Interviewer: What is the target?

Designer: It is a DUF4019 domain-containing protein from Pseudoalteromonas, or possibly one domain of it.

Interviewer: The target sequence is MRNLIAILCLITATLSWAQAPKVIDVSKEIEPTTSWLEEVDSGKYAASWQQAGAFFQENVPQTLWVSKLEQVRRPLGAVKSREGVSRQVLTSIPQLPDGDYVILEFQTDFENKAQSIETVMLKKSAEQWSVIGYFIQ

The starting design, a 79-residue minibinder, is KRYRFYINLEDGSKIKFEFSEDGKSVEANYYDEKTGLYHTPFLAVFPVKTKEQAEKVAEFVKEMIKGMGPVSIEVEEVN

In silico complex, binder last:
Amino acid sequence: MRNLIAILCLITATLSWAQAPKVIDVSKEIEPTTSWLEEVDSGKYAASWQQAGAFFQENVPQTLWVSKLEQVRRPLGAVKSREGVSRQVLTSIPQLPDGDYVILEFQTDFENKAQSIETVMLKKSAEQWSVIGYFIQ
Amino acid sequence: KRYRFYINLEDGSKIKFEFSEDGKSVEANYYDEKTGLYHTPFLAVFPVKTKEQAEKVAEFVKEMIKGMGPVSIEVEEVN
């Protein structure tokens, strides 16, 4: 019984990807997100603030961002693995302008904390995806 | 006016979310005493000016973290 359930889950996931809408299949937010996460993983927090773009920078001071990431990422240690596990596309988020948004979730193992969930919120502006929020649970 | 909200979790724990002094962003810290680690910097752009706006943001954040087992929100004004 457990093997049949696993097979059905695998088949369903495969069919879902094959039939995904063009927006999902040609999504351009993945590469900017992984590029941004490389800056964060490398401890280049000021660079990650620069890469997040004008919308983030206008609303989050660089010194706050750098201090927060140092406080949170340093005790976690290096990333051992990271796997994307959720992708949500939105056109409306409370208090933000209507537009194109994506929320990505990753299951991430750090040296000092296994099975964390990283959430990255992105906004599209001028045909570029940039980070507007980051959450580690 | 400044606001903050809490999200109560199924296990009885609570996450505190505070809007910045200028009201443009929200951050949270959840210090897990069992592990000695911060689980939760949450830092995102959410400009608010009123309690009603903060409530809308809190409901959205609650949905965004649904994997943590959130059960309710509480919103309050900070002096």
């Amino acid at each position: 019984m457990r093997n049949l359930i696993a097979i059905l889950c695998l088949i369903t996931a495969t069919l879902s990807w094959a039939q995904a809408p063009k927006v999902i299949d040609v999504s351009k937010e993945i590469e900017p997100t992984t590029s941004w996460l490389e800056e964060v993983d490398s401890g280049k927090y000021a660079a990650s603030w620069q890469q997040a773009g004008a919308f983030f920078q206008e609303n989050v001071p660089q010194t706050l961002w750098v201090s927060k990431l140092e406080q949170v990422r340093r005790p976690l240690g290096a990333v051992k693995s990271r796997e994307g596990v959720s992708r949500q596309v939105l056109t409306s988020i409370p208090q933000l302008p209507d537009g194109d948004y994506v929320i990505l979730e990753f299951q991430t193992d750090f040296e000092n904390k296994a099975q964390s969930i990283e959430t990255v919120m992105l906004k599209k502006s001028a045909e570029q995806w940039s980070v507007i929020g980051y959450f580690i649970q | 006016k400044r606001y903050r909200f809490y999200i109560n979790l199924e296990d009885g724990s609570k996450i505190k979310f505070e809007f910045s002094e200028d009201g443009k962003s929200v951050e949270a810290n959840y210090y897990d005493e069992k592990t000695g680690l911060y689980h939760t910097p949450f830092l995102a752009v959410f400009p608010v000016k009123t309690k009603e706006q903060a409530e809308k943001v809190a409901e959205f954040v609650k949905e965004m973290i649904k994997g943590m087992g959130p059960v309710s929100i509480e919103v309050e004004e900070v002096n």

Where do they meet?

Designer: The binder's fourth strand runs alongside the target strand from I132 to Q137, beside a helical surface that includes F56, W65 and K68. The binder's first helix lies over L90, P94 and I103. Names like these always mean target residues, while positions refer to the binder. Structures and binding changes all come from prediction, not from lab measurement.

Interviewer: What happens with P to D at position 41 and F to Y at position 46?

Designer: The pair brings a large predicted loss. The aspartate leaves V72 for F135 and the I136 backbone, and the tyrosine trades I93 and M121 for F55, Q95, L96 and P97. Position 42 now bonds to the Y134 backbone, suggesting that the strand slips out of register. Either substitution could be responsible.

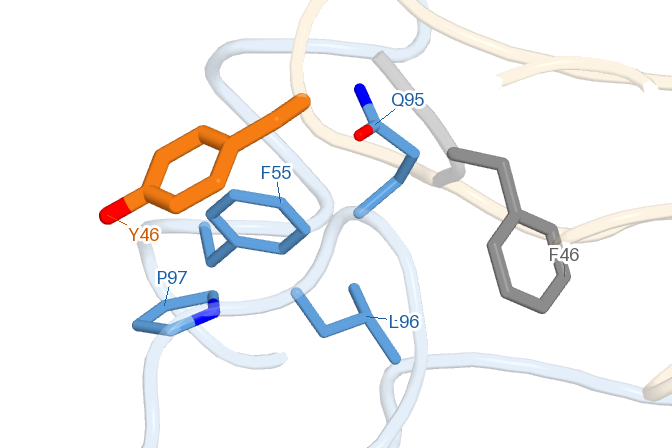
F to Y at position 46 near F55, Q95, L96 and P97, with the old binder laid onto the new pose, the old side chain gray, the new one orange and target residues blue. Only one of the repeated predictions is pictured each time, with dashes for its possible hydrogen bonds; some don't hold up in repeat predictions, and the text doesn't count them.

Interviewer: And V to N at position 45, in the fourth strand?

Designer: It ranks worse than the starting design. Valine nestles against F55, F56 and N59 and pairs with the I132 backbone. Asparagine reaches only F55 and L96 and loses that pairing, probably because a polar amide suits this aromatic patch poorly.

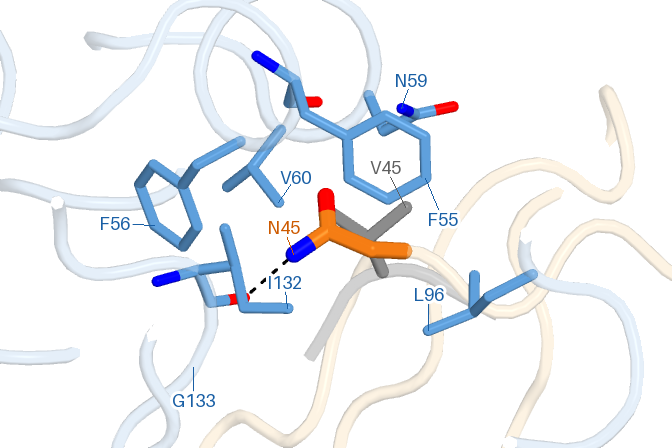
V to N at position 45, with F55, F56, N59, L96 and I132.

Interviewer: How about K to Y at position 24 with L to Q at position 43?

Designer: That is strongly disfavored by the calculation, which finds no reliable binding arrangement. The original lysine touches N59, and the leucine sits against V60, L64 and W65. I suspect the loss of that greasy anchor, but the substitutions aren't separated.

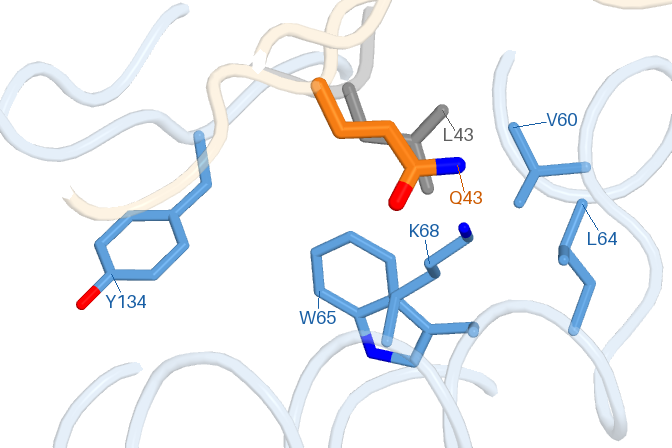
L to Q at position 43, with V60, L64, W65, K68 and Y134.

Interviewer: What does P to A at position 41 do?

Designer: Predicted affinity rises sharply, making this the current lead. Alanine keeps the V72 contact and forms a backbone hydrogen bond with I136, while position 38 gains contacts with V72 and K113. Proline has no backbone NH to donate, so replacing it plausibly improves the pairing between the strands.

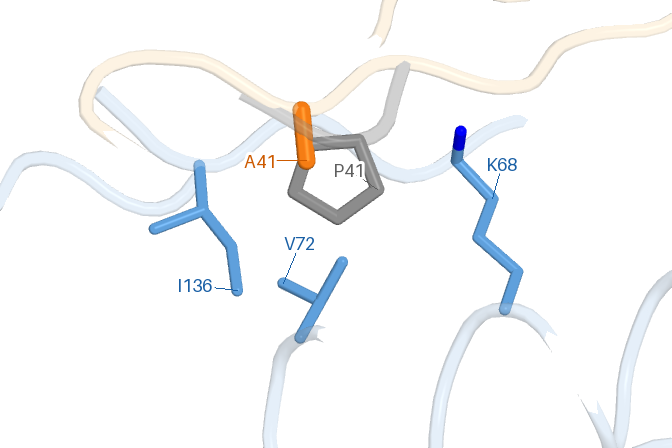
P to A at position 41, with K68, V72 and I136.

Interviewer: On that background, what about T to L at position 40 and M to Q at position 64?

Designer: This is a predicted gain, and both are carried forward. Leucine rests on F135 as threonine does, but offers a more hydrophobic surface. In the helix, methionine's contacts with I103 and M121 give way to a hydrogen bond from glutamine to Q88. Either change could supply the benefit.

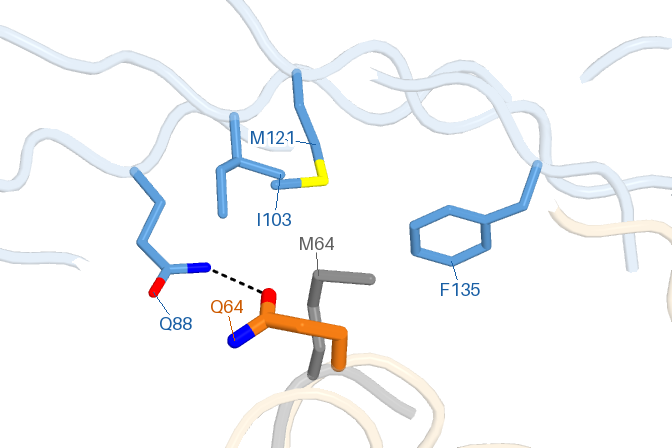
M to Q at position 64, with Q88, I103, M121 and F135.

Interviewer: Take L to I at position 40 with K to Y at position 56.

Designer: The design ranks worse than the current lead. Isoleucine contacts Q137 instead of F135, and the tyrosine, like the lysine, only grazes the loop around P94. Branching close to the backbone may keep isoleucine from reaching the F135 ring, though the tyrosine could also contribute.

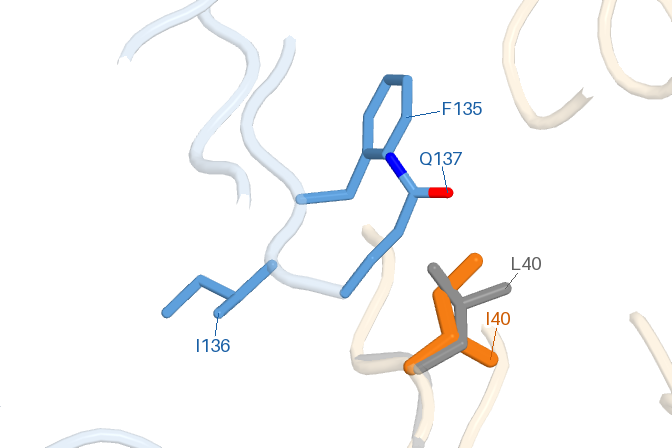
L to I at position 40, with F135, I136 and Q137.

Interviewer: And K to W at position 56 with Q to V at position 64?

Designer: Together they are predicted to diminish binding. Tryptophan settles against P94 and valine against T119 and F135, but the Q88 hydrogen bond goes, and position 43 loses F56, V60 and K68. The new nonpolar contacts apparently don't compensate.

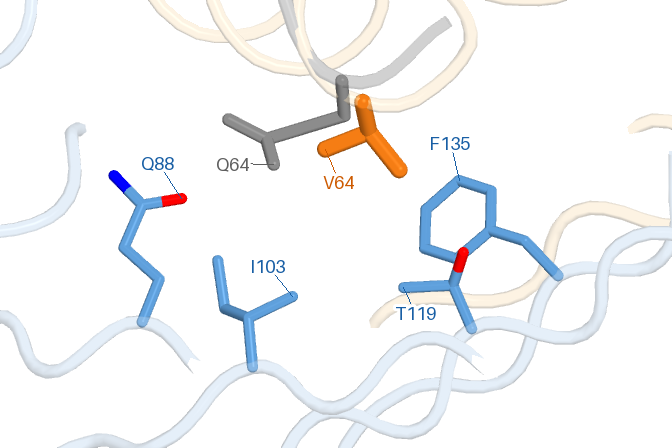
Q to V at position 64, with Q88, I103, T119 and F135.

Interviewer: What comes of A to L at position 44 and Q to K at position 53?

Designer: Predicted affinity falls. Alanine lies lightly against M121, I132 and G133, whereas leucine occupies the F55 and F56 patch normally held by position 45, and the binder shifts. Lysine stays against Q95 without glutamine's hydrogen bond. Leucine may not fit where alanine sits, but its effect isn't isolated.

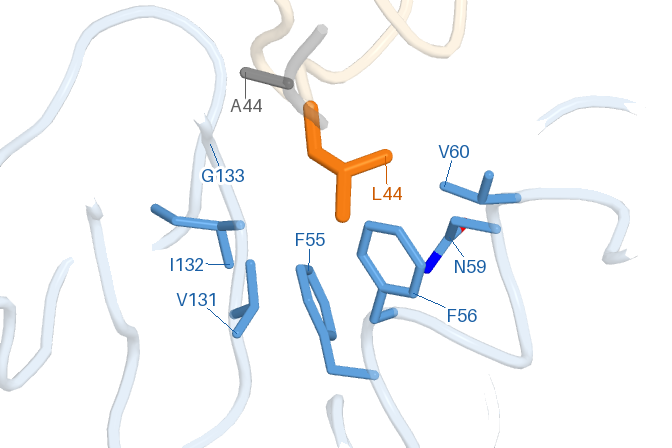
A to L at position 44, with F55, F56, N59, V60 and I132.

Interviewer: How does V to T at position 45 fare?

Designer: It is disfavored by the calculation. Threonine has valine's shape, keeps the I132 pairing and even adds a hydrogen bond to that backbone, yet it loses F56. Taken with the asparagine, this suggests that the patch prefers a nonpolar side chain.

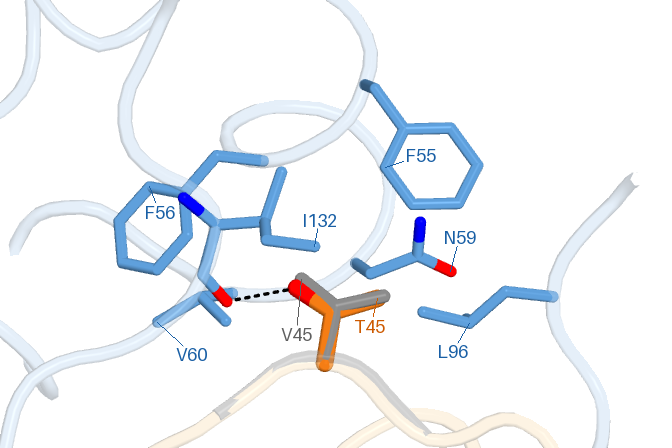
V to T at position 45, with F55, F56, N59 and I132.

Interviewer: And Q to R at position 64?

Designer: It ranks about level, so glutamine stays. Arginine keeps the hydrogen bond to Q88 and also lies along I103 and F135. Either long polar side chain seems adequate, and the added contacts bring no evident benefit.

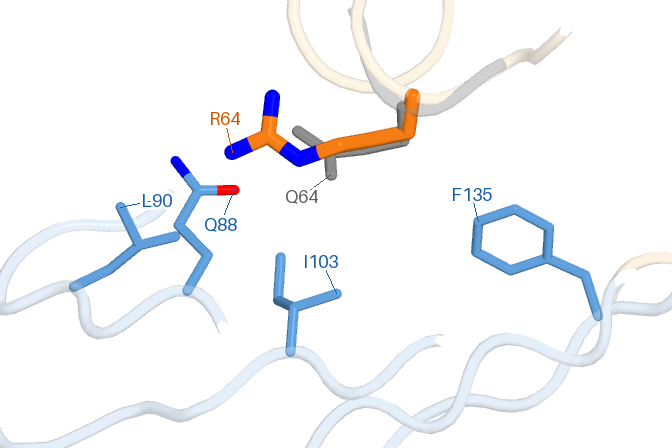
Q to R at position 64, with Q88, L90, I103 and F135.

Interviewer: What about Q to Y at position 53 and F to Y at position 60?

Designer: The predicted loss is large, and no dependable complex emerges. In the current lead, the glutamine bonds to Q95 and the phenylalanine sits among L90, I93, P94 and I103. A hydroxyl could be costly in that nonpolar pocket, but losing the glutamine may matter too.

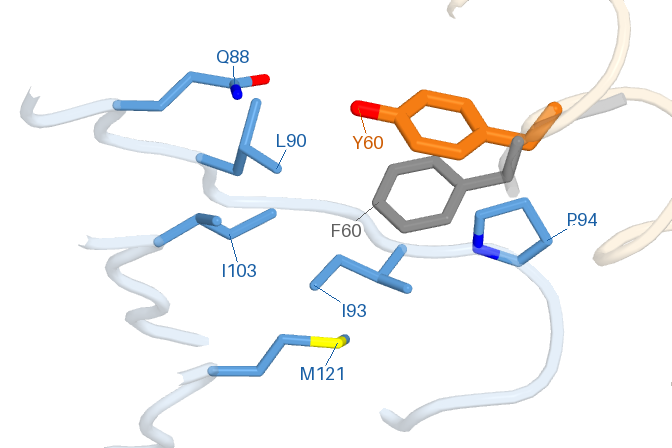
F to Y at position 60 near L90, I93, P94 and I103, with the variant laid onto the earlier design's pose.

Interviewer: Consider F to Y at position 42 with L to E at position 43.

Designer: That ranks far worse. Tyrosine retains F135, but glutamate forms a salt bridge with K68 while abandoning F56, V60, L64, W65 and the Y134 backbone. The binder moves, and the Q88 bond breaks. Both polar replacements at position 43 accompany large predicted losses, which points to a hydrophobic requirement, although neither comes alone.

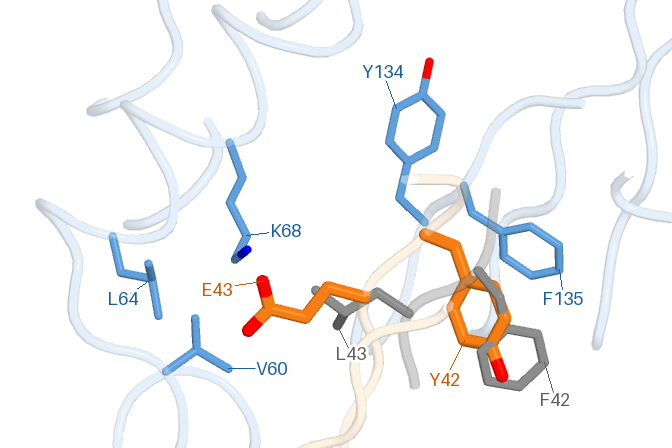
L to E at position 43 and F to Y at position 42 near V60, L64, K68, Y134 and F135, with the old binder laid onto the new pose.

Interviewer: And F to Q at position 42 with P to H at position 47?

Designer: They give a predicted loss. Histidine preserves proline's backbone bond to Q95. Glutamine, however, leaves F135 and takes over the contacts of position 43 with F56, V60, W65 and the Y134 backbone. That looks like another register slip, with a polar group landing on a greasy surface.

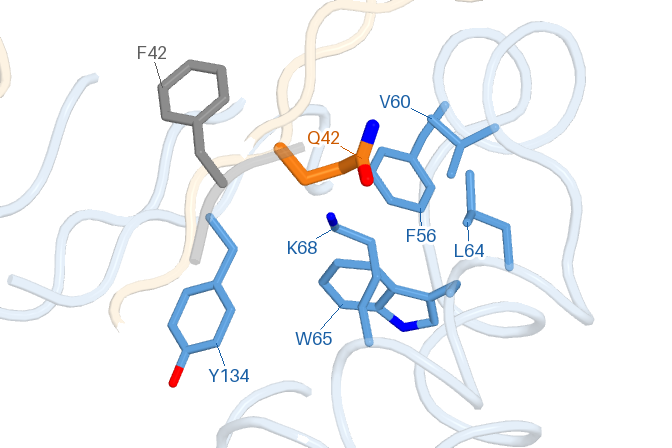
F to Q at position 42 near F56, V60, W65 and Y134, with the old binder laid onto the new pose.

Interviewer: In the third strand, what do S to H at position 25 and V to L at position 26 do?

Designer: They are predicted to boost binding, and the design becomes the current lead. Serine only skims the target, while histidine reaches V60 and hydrogen-bonds to the N59 backbone. Neither residue at position 26 holds a lasting target contact. Histidine is the more visible explanation, but leucine could help through the binder's own fold.

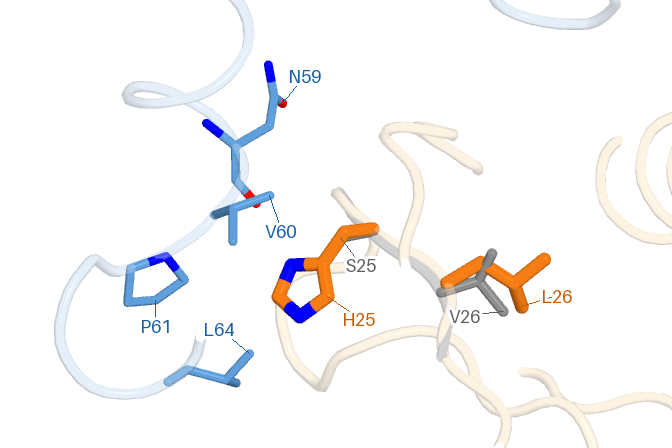
S to H at position 25 and V to L at position 26, with N59, V60, P61 and L64.

Interviewer: How about E to D at position 27 and A to F at position 44?

Designer: Predicted affinity falls steeply. Aspartate keeps the salt bridge with K68. Phenylalanine presses against M121, G133, Y134 and F135, while position 43 loses F56 and position 46 loses M121. The ring may wedge its neighbors away, which fits the earlier leucine result, though the shorter acid isn't ruled out.

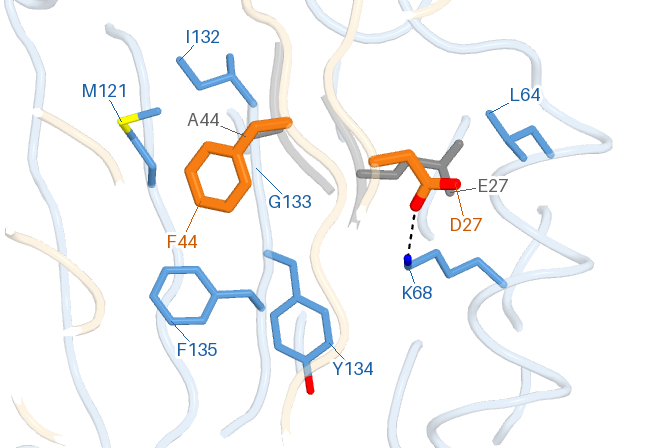
A to F at position 44 and E to D at position 27, with K68, M121, G133, Y134 and F135.

Interviewer: And F to M at position 42 with F to W at position 46?

Designer: The calculation disfavors the pair. Methionine moves from F135 to F56, V60, L64 and W65, pairing with the Y134 backbone. Tryptophan leaves I93 and M121 for F55 and the stretch from Q95 to P97. Tyrosine makes the same move, so larger rings at position 46 may push the strand out of register.

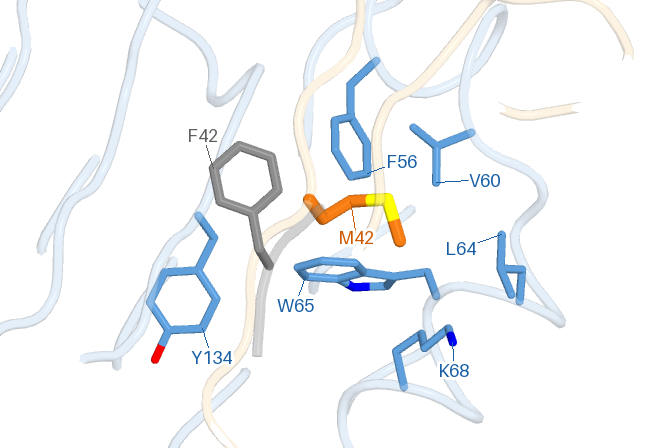
F to M at position 42 near F56, V60, L64, W65 and Y134, with the old binder laid onto the new pose.

Interviewer: What is the effect of V to I at position 57, in the helix?

Designer: It ranks far worse. The side chain's contact moves from Q95 to P94, and distant hydrogen bonds to K68 and K113 disappear. The extra carbon may alter how the binder sits, but the contacts don't really explain so large a change.

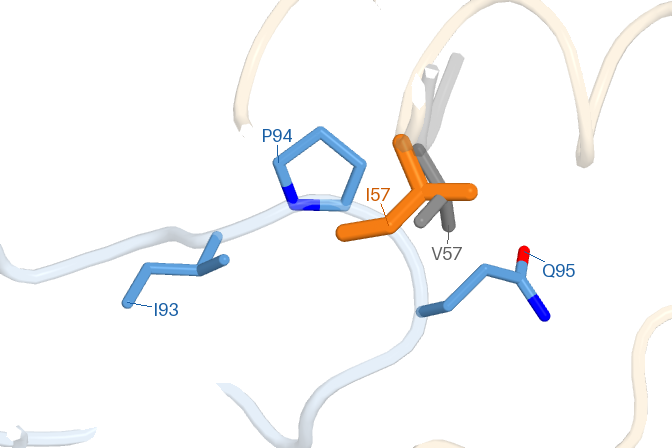
V to I at position 57, with I93, P94 and Q95.

Interviewer: And H to Q at position 39 with A to W at position 41?

Designer: Predicted affinity is essentially unchanged, so neither is kept. Position 39 stays on the fringe. Tryptophan preserves the I136 pairing and spreads over W65, K68, L69, V72 and Y134, while hydrogen bonds to K68 are lost elsewhere. Position 41 evidently has room, so alanine's advantage over proline probably lies in its backbone more than its size.

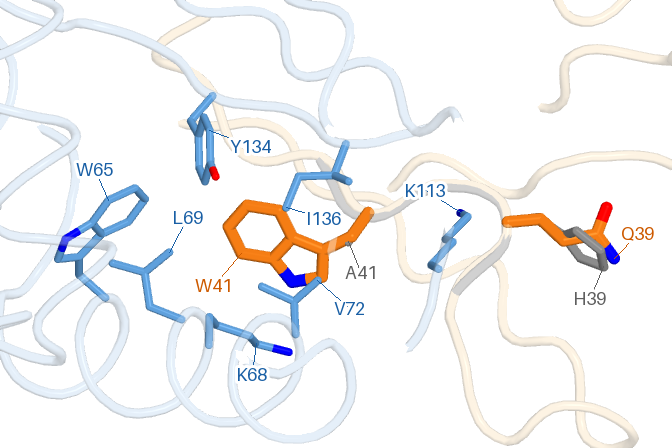
A to W at position 41 and H to Q at position 39, with W65, K68, V72, K113, Y134 and I136.

Interviewer: What about F to M at position 42 with K to R at position 56?

Designer: That ranks about the same, and the current lead stands. Methionine keeps the F135 contact and the backbone bond to K68, and arginine adds a hydrogen bond to Q95. Methionine can therefore sit in register, which casts suspicion on the tryptophan at position 46 in the earlier pairing.

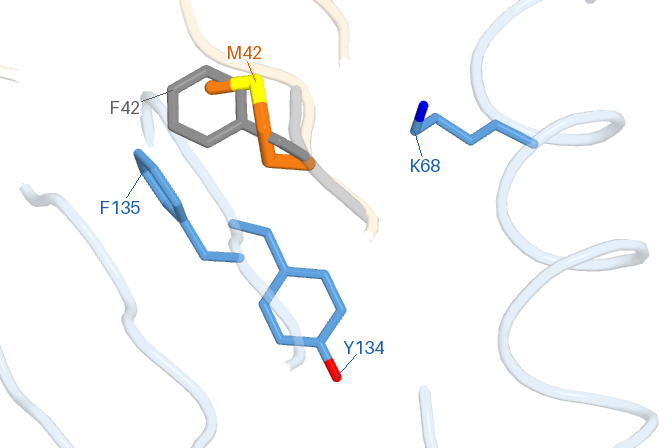
F to M at position 42, with K68, Y134 and F135.

Interviewer: Which design is best overall?

Designer: The one with histidine at position 25, leucine at 26 and 40, alanine at 41 and glutamine at 64. It ranks far better than the start, with a confidently predicted interface. Its sequence is KRYRFYINLEDGSKIKFEFSEDGKHLEANYYDEKTGLYHLAFLAVFPVKTKEQAEKVAEFVKEQIKGMGPVSIEVEEVN

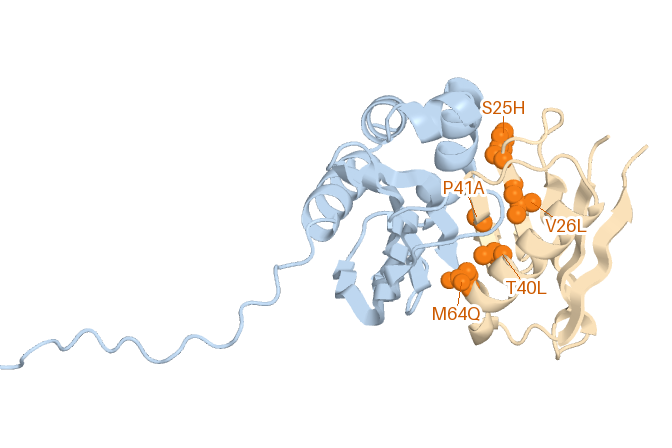
The whole final complex, with the target pale blue, the binder pale orange and side chains that differ from the start as orange spheres.

Interviewer: So what does this target want from a binder?

Designer: The predictions favor a strand held in register, with positions 41, 43 and 45 pairing with I136, Y134 and I132. The clearest single lesson is to leave a backbone NH available at position 41. They also favor nonpolar side chains along that strand: leucine at 40 and phenylalanine or methionine at 42 against F135, leucine at 43 by W65, and valine at 45 by F55 and F56.

Beyond it, the best-ranked design keeps phenylalanine at 46 and 60 near I93, and valine at 57. Its polar contacts include histidine at 25 with N59, glutamate at 27 with K68, glutamine at 53 with Q95, and glutamine at 64 with Q88, where arginine serves about equally.

The predictions argue against proline at 41, polar residues at 45 and isoleucine at 57. Less firmly, since these come from paired substitutions, they discourage polar residues at 43, bulk at 44 and larger rings at 46 or 60. Added contacts often bring no predicted gain when existing ones are displaced.